Side-chain swaps in a minibinder against a DUF5335 family protein

The target was a DUF5335 family protein from an Ignavibacteria bacterium, possibly a single domain of it.

Target sequence: MPRREIPRENWMSFFTDFNKSHKEQIVKIEITDDEDYRVDYAESLPFQGLEITSVDEENTSVTVSAGASSSFTHVIDNARSVIIEEHEDHSPKALQVKSSLGRSAIVRFHPVSPDENVR

Starting binder, 66 residues: SAEEERALARALERALARVPAGDRVESISYKVRETRDAYAFGVLIEARPGNTYTVVDFFIEIPKEQ

Predicted structure:
Amino acid sequence: MPRREIPRENWMSFFTDFNKSHKEQIVKIEITDDEDYRVDYAESLPFQGLEITSVDEENTSVTVSAGASSSFTHVIDNARSVIIEEHEDHSPKALQVKSSLGRSAIVRFHPVSPDENVR
Amino acid sequence: SAEEERALARALERALARVPAGDRVESISYKVRETRDAYAFGVLIEARPGNTYTVVDFFIEIPKEQ
């Protein structure tokens, strides 16, 4: 189960490619703390993307967006690390954005349902 | 401590000032880390601007008093 951290200088290009590749995939979005309560904010929403708003080197905000008609956003206002966890076939399992204070947004990808027999 | 409580009050004021006027705030929580020179706050605010549910984790540093 490879986990790797995305270097900050690569966040923009990684998110651009990641958004294109995984838009509309069904995700669960969690907010966790190092030792504290986890809150699940989105259970099964289509992924819309991650976006960077950089004020300066110390203040990088990352926004996670999901949903269509009913939508959810989460803004992390001092993002310090981005970690991708992949399956053996390199498809995404989880994407984590961690703030300087240890709180994380985790985007978990659901596998595509195999029982889709009507098109 | 009294100093930390004053710092918290400043951090909350700054975080709330960044919430768009008219947004309904559903909840506020925070965590704090004390460093040698400052209190660093992560202020988590849940709000509902229209049909969008928004959760913002604001980062705010308040210098220690000398």

The site centered on the target strand from S71 to D77, with I31, Y41 and the S99 to R103 stretch nearby. The binder's third strand paired with that strand through backbone hydrogen bonds, while its other strands and first helix reached the surrounding residues. Nothing was measured at the bench: all structures and binding effects were computed predictions. Each variant was built on the best design so far, called the working design, and compared with it.

1. The V56->Y swap boosted predicted affinity for the target. In the binder's third strand, valine had packed against target V75, and tyrosine kept that partner. The larger ring may have covered this hydrophobic side chain more fully. Elsewhere, binder T54 traded a hydrogen bond with target T73 for packing, and binder K31 stopped packing against target D33. Y56 entered the working design.

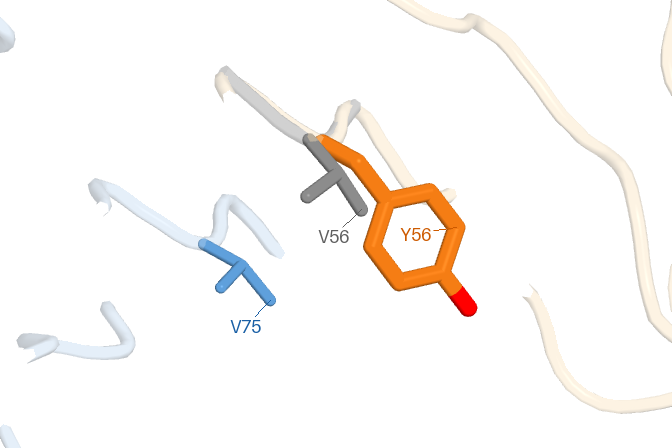
V56->Y beside target V75, with the old side chain in gray, the new one in orange and target residues in blue. In every panel, a dashed line is a polar contact in that particular model; the text goes by what most predictions agree on, which may be fewer bonds.

2. Relative to the working design, E46->D gave an equivalent predicted binder. This second-strand glutamate had both hydrogen-bonded to and packed against target Y41. The shorter aspartate kept only the hydrogen bond, suggesting that the packing mattered little. E46 stayed.

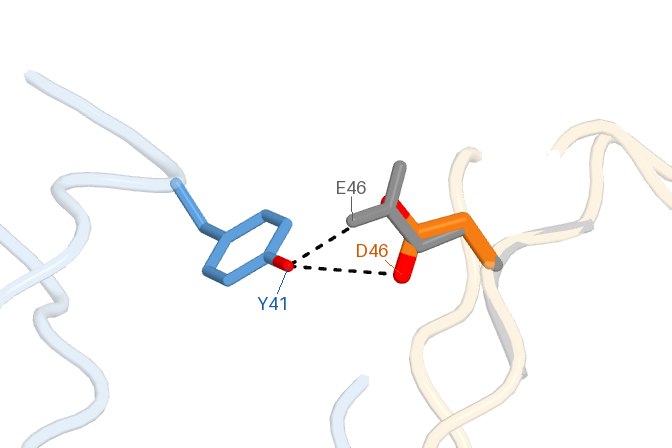
E46->D and target Y41.

3. The E46->Q variant was no different from the working design in computed binding. The neutral amide gave up both the hydrogen bond and the packing with target Y41, and only grazed target D40. Apparently neither the charge nor the contact with Y41 was essential here. The swap was not kept.

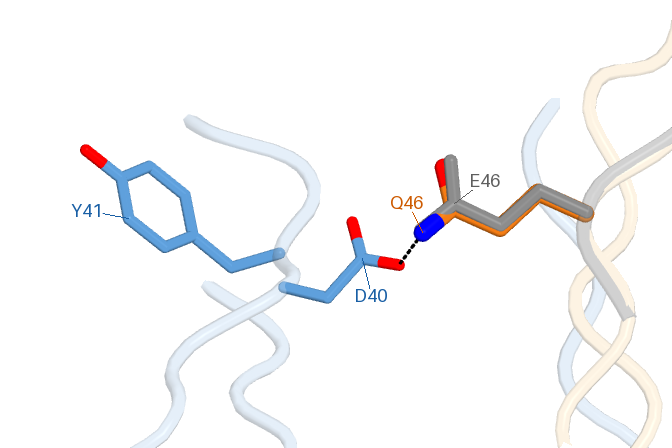
E46->Q with target D40 and Y41.

4. The D57->Y swap severely compromised predicted affinity. In the third strand, D57 had paired its backbone with target V75 and D77, while its side chain lay against target R103 and formed a salt bridge with it. The variant could not be placed reliably on the target, so its contacts were unknown. Losing the charge and forcing a large ring into the paired region were both plausible causes. D57 was retained.

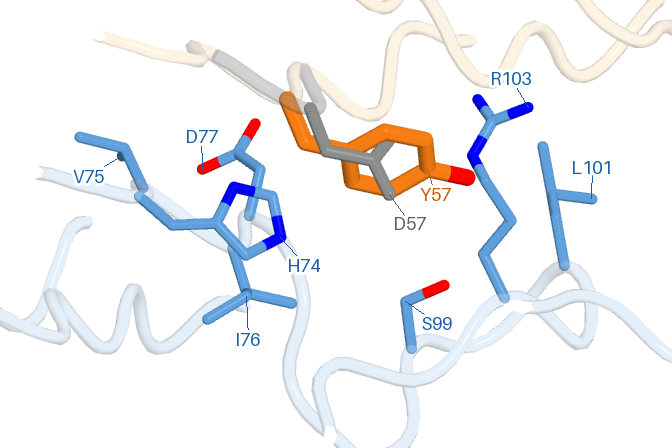
D57->Y laid onto the earlier design's pose, near target V75, D77 and R103.

5. Together, T54->H, F58->R and F59->L made a poorer predicted binder. All lay in the third strand. H54 still packed on target T73, and R58 replaced phenylalanine's packing on target D77 with a salt bridge. L59 kept the backbone hydrogen bond to D77 and the packing on target N78 and L101, but no longer packed on D77. Binder N51 and T52 also lost hydrogen bonds to target S71. The new charge pair evidently did not offset the other changes, though no single swap could be blamed. The set was dropped.

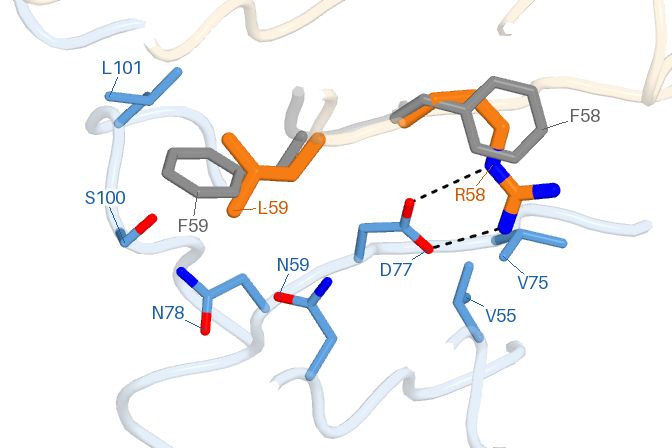
F59->L and F58->R near target V75, D77, N78 and L101.

6. The A40->Y variant matched the working design in predicted binding. This second-strand alanine had only brushed target L101, and tyrosine did no more. The extra bulk apparently found nothing useful to pack against, and A40 stayed.

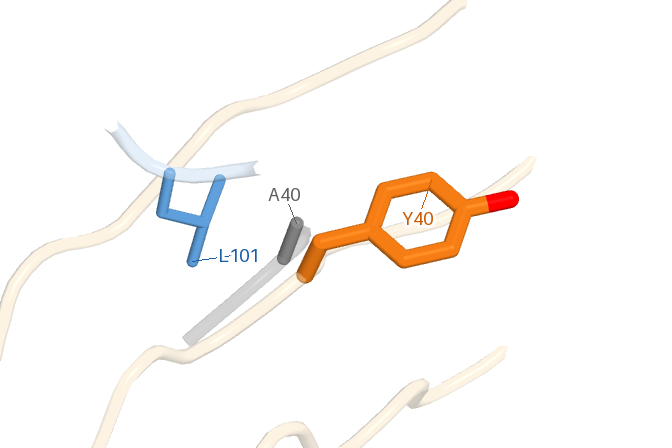
A40->Y and target L101.

7. The combination R33->M, V55->T and F59->S lowered predicted affinity. In the first strand, M33 still packed on target L101 but lost arginine's hydrogen bond to the backbone of target S100. In the third strand, V55 had nestled among target I31, Y41, F72 and H74. Threonine, similar in shape but polar, kept the strand pairing and hydrogen-bonded to H74, yet packed only on Y41. S59 held the backbone bond to target D77 and lost all of phenylalanine's packing. Thinner nonpolar contact was a likely cause, although the swaps were not separated. None was kept.

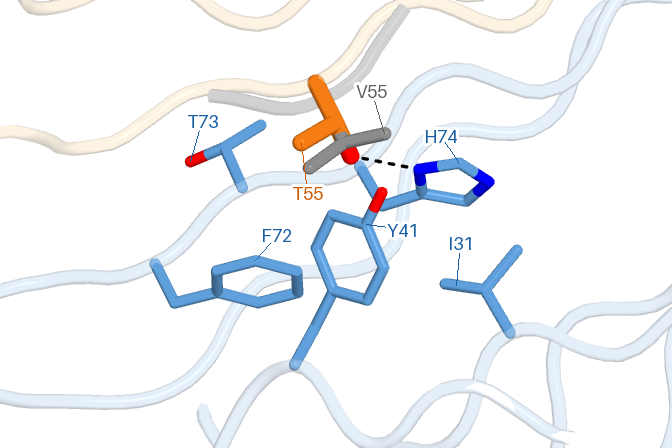
V55->T among target I31, Y41, F72 and H74.

8. With A40->L, the binder was computed to be on a par with the working design. Leucine, like alanine and tyrosine, made only glancing contact with target L101. The position seemed too peripheral for a larger hydrophobic group to help, and the swap was set aside.

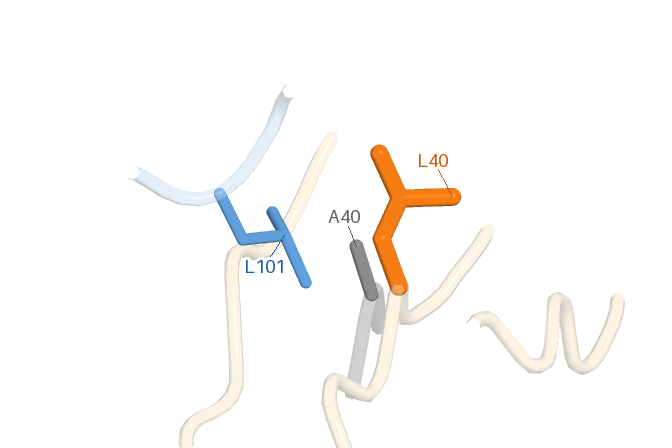
A40->L and target L101.

9. The variant carrying Y53->L, V55->I and F59->P was a far weaker predicted binder. No dependable bound structure emerged. All three binder positions had made backbone hydrogen bonds to the target strand, and Y53 had also packed on target F72. Leucine removed that aromatic ring, isoleucine added bulk in the snug space around position 55, and proline removed a backbone NH. Any of these could have contributed, and all were discarded.

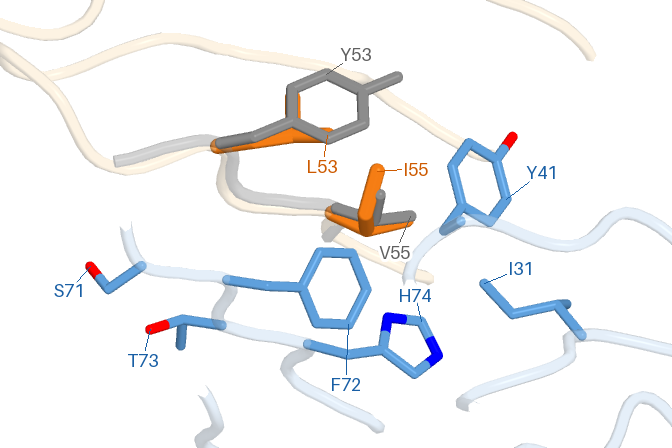
V55->I and Y53->L near target I31, Y41, F72 and H74.

10. The swaps R33->I, F58->K and F59->L sharply reduced predicted affinity. I33 packed on target L101 without the hydrogen bond to target S100. K58 formed a salt bridge with target D77, while L59 lost both its packing and its backbone bond there, keeping contact with target N78 and L101. Binder K31 also stopped packing on target R103, and binder E46 left target Y41. As in variant 5, a positive charge at 58 did not make up for the accompanying losses. The working design was unchanged.

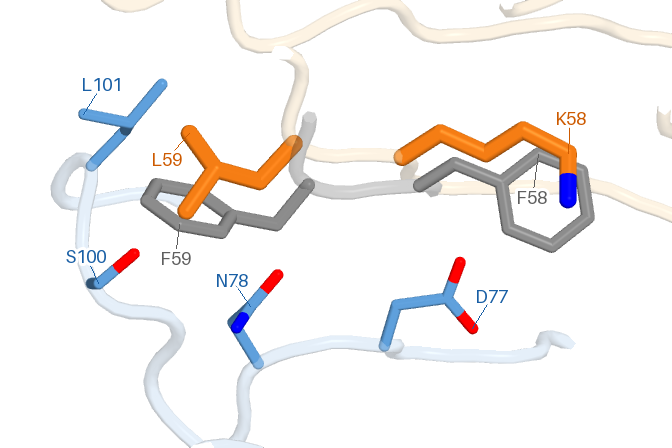
F59->L and F58->K near target D77, N78 and L101.

11. Relative to the working design, A40->S, E46->D and T52->K made a better predicted binder. S40 still only skimmed target L101. D46 left target Y41 and lightly touched target R38, and K52, in the third strand, had only faint contact with target S71, to which threonine had hydrogen-bonded. Nearby, binder loop residue N51 gained a hydrogen bond to the backbone of target S69. These contacts did not clearly explain the gain, and E46->D alone had been neutral. All three swaps were carried forward.

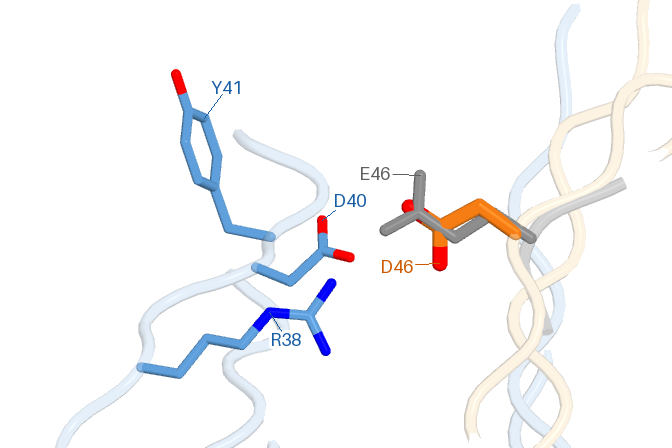
E46->D with target R38, D40 and Y41.

12. The G42->Y, D46->Y and F59->N variant was predicted to bind far more weakly than the working design. Its position on the target was uncertain. Second-strand G42 had made a backbone hydrogen bond to target R103, a close approach that a tyrosine might obstruct. Y46 replaced a residue with little contact, while N59 put a small polar group where a ring had packed on target D77, N78 and L101. The effects could not be separated, and the set was rejected.

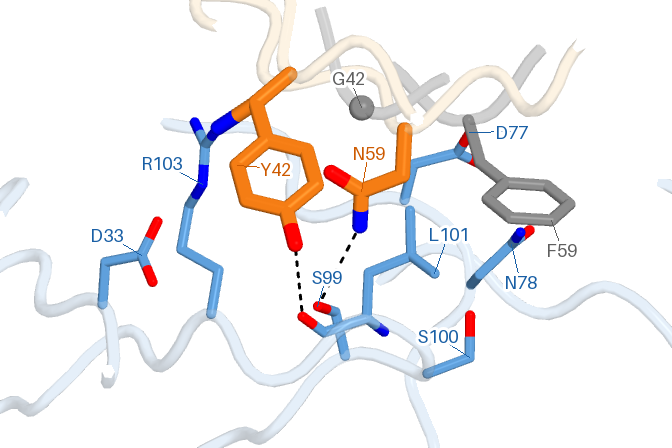
F59->N and G42->Y near target D77, N78, L101 and R103.

13. On its own, F59->P cut predicted affinity drastically. No reliable complex was obtained. Phenylalanine had supplied a backbone hydrogen bond to target D77 and packing against D77, N78 and L101. Proline cannot donate a backbone hydrogen bond, fits poorly in a paired strand and lacks the aromatic surface, so it probably disrupted both roles. This swap could by itself have accounted for variant 9. F59 stayed.

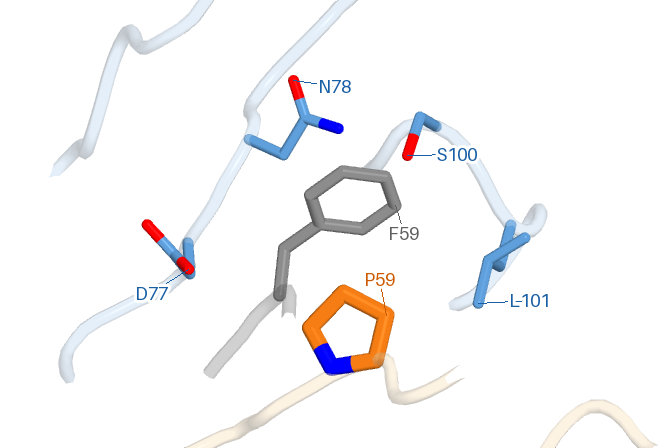
F59->P near target D77, N78, S100 and L101.

14. Combining R18->N with F59->P made a much poorer predicted binder. Again there was no trustworthy bound structure. R18, in the binder's first helix, had formed a salt bridge with target D77 that neutral asparagine could not reproduce. Because the proline alone was so damaging, the value of that bridge remained unknown. Neither swap was kept.

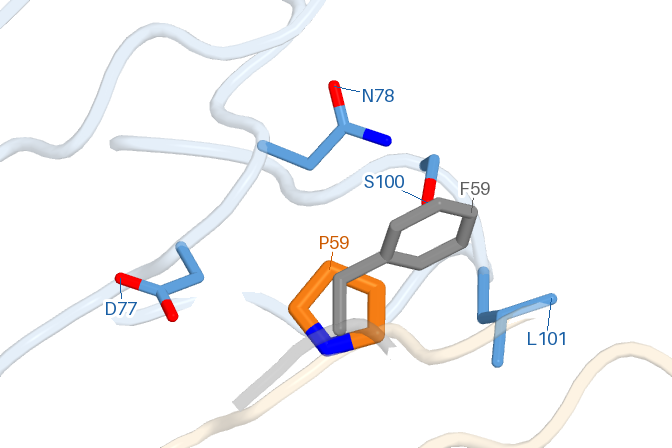
F59->P beside target D77, N78 and L101.

15. The D57->E variant was a weaker predicted binder than the working design. Glutamate preserved the backbone pairing with target V75 and D77, along with the packing and salt bridge with target R103, and even added a hydrogen bond to target S99. The contacts therefore did not explain the loss. The longer, more flexible chain may have fitted less comfortably, which suggested that charge alone was not enough. D57 remained.

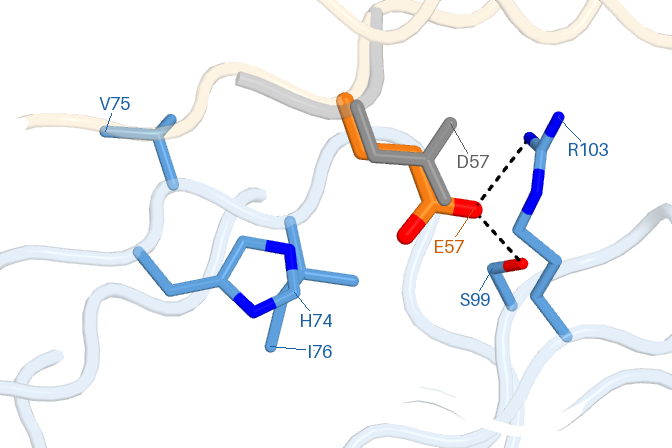
D57->E with target V75, S99 and R103.

16. The pair N51->Y and D57->T greatly weakened predicted binding. The variant had no credible placement on the target. Binder N51 had hydrogen-bonded to the backbones of target S69 and S71, and tyrosine may have disturbed that loop. Threonine at 57 could not form the salt bridge with target R103. The result fitted a preference for aspartate there without isolating it, and both swaps were dropped.

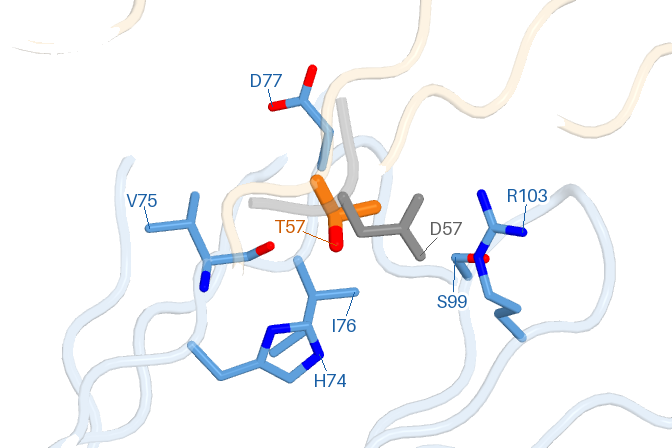
D57->T laid onto the earlier design's pose, near target V75, D77 and R103.

17. Relative to the working design, K31->M, L44->F and Y53->W gave a far poorer predicted binder. First-strand K31 had formed a salt bridge with target D33, hydrogen-bonded to the backbone of target L101 and packed on L101 and R103. Methionine kept only the L101 packing. Second-strand F44 added target I31 to its contact with R103, and W53 added target Y41 while keeping target F72 and the strand pairing. The lost polar contacts or crowding by the larger rings might have been responsible. None of the swaps was adopted.

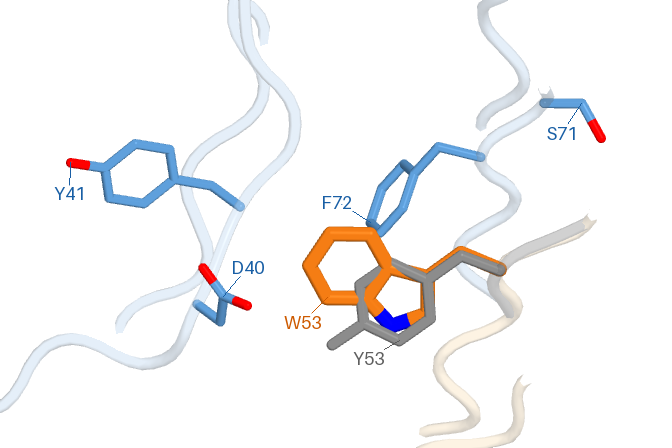
Y53->W with target D40, Y41, S71 and F72.

18. The A9->E and P49->D variant was a stronger predicted binder than the working design. Neither position, in the first helix and second strand respectively, held a steady contact with the target before or after, and binder N51 lost its hydrogen bond to target S69. The contacts offered no explanation. An indirect effect on the binder's fold or overall charge was possible. Both swaps were kept.

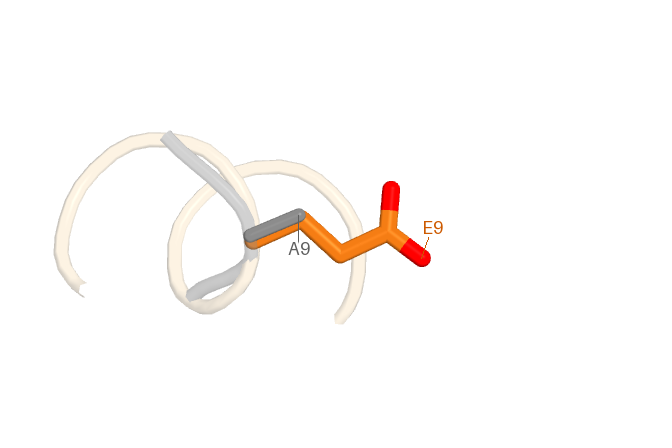
A9->E, with no target residue close enough to be drawn.

Variant 18 was the best design overall, carrying A9->E, A40->S, E46->D, P49->D, T52->K and V56->Y. It was predicted to bind far better than the starting design, with a confidently modelled interface.

Final binder: SAEEERALERALERALARVPAGDRVESISYKVRETRDAYSFGVLIDARDGNKYTVYDFFIEIPKEQ

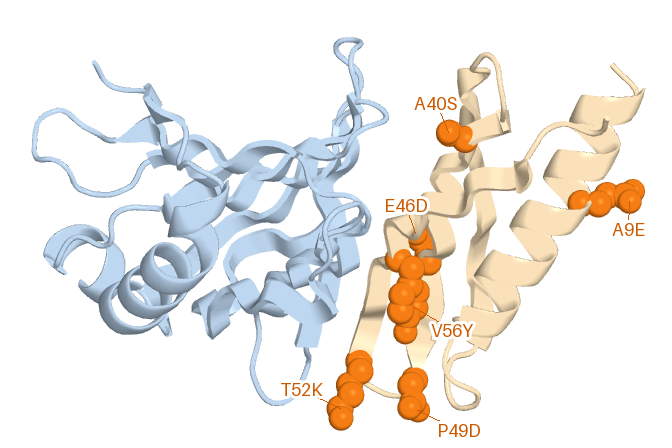
The final complex, with the target in pale blue, the binder in pale orange and side chains that differ from the start as orange spheres.

For this target, the predictions favored an unbroken binder strand paired along target S71 to D77. Its best-supported side chains were tyrosine at 56 over target V75 and a short acid, aspartate, at 57 against target R103. Combined swaps also pointed, less directly, to tyrosine at 53 on target Y41 and F72, valine at 55 among target I31, Y41, F72 and H74, and phenylalanine at 59 on target D77, N78 and L101.

Around that strand, the best design retained binder R18 against target D77, binder K31 and R33 bonded to the backbone of target L101 and S100, and binder G42 close to target R103, though none was tested alone. Binder positions 40 and 46 tolerated the single swaps tried. The predictions argued most clearly against proline at 59 and against a longer or aromatic residue at 57. They also disfavored combinations that traded the phenylalanines at 58 and 59 for a basic residue and leucine, even when a new salt bridge formed.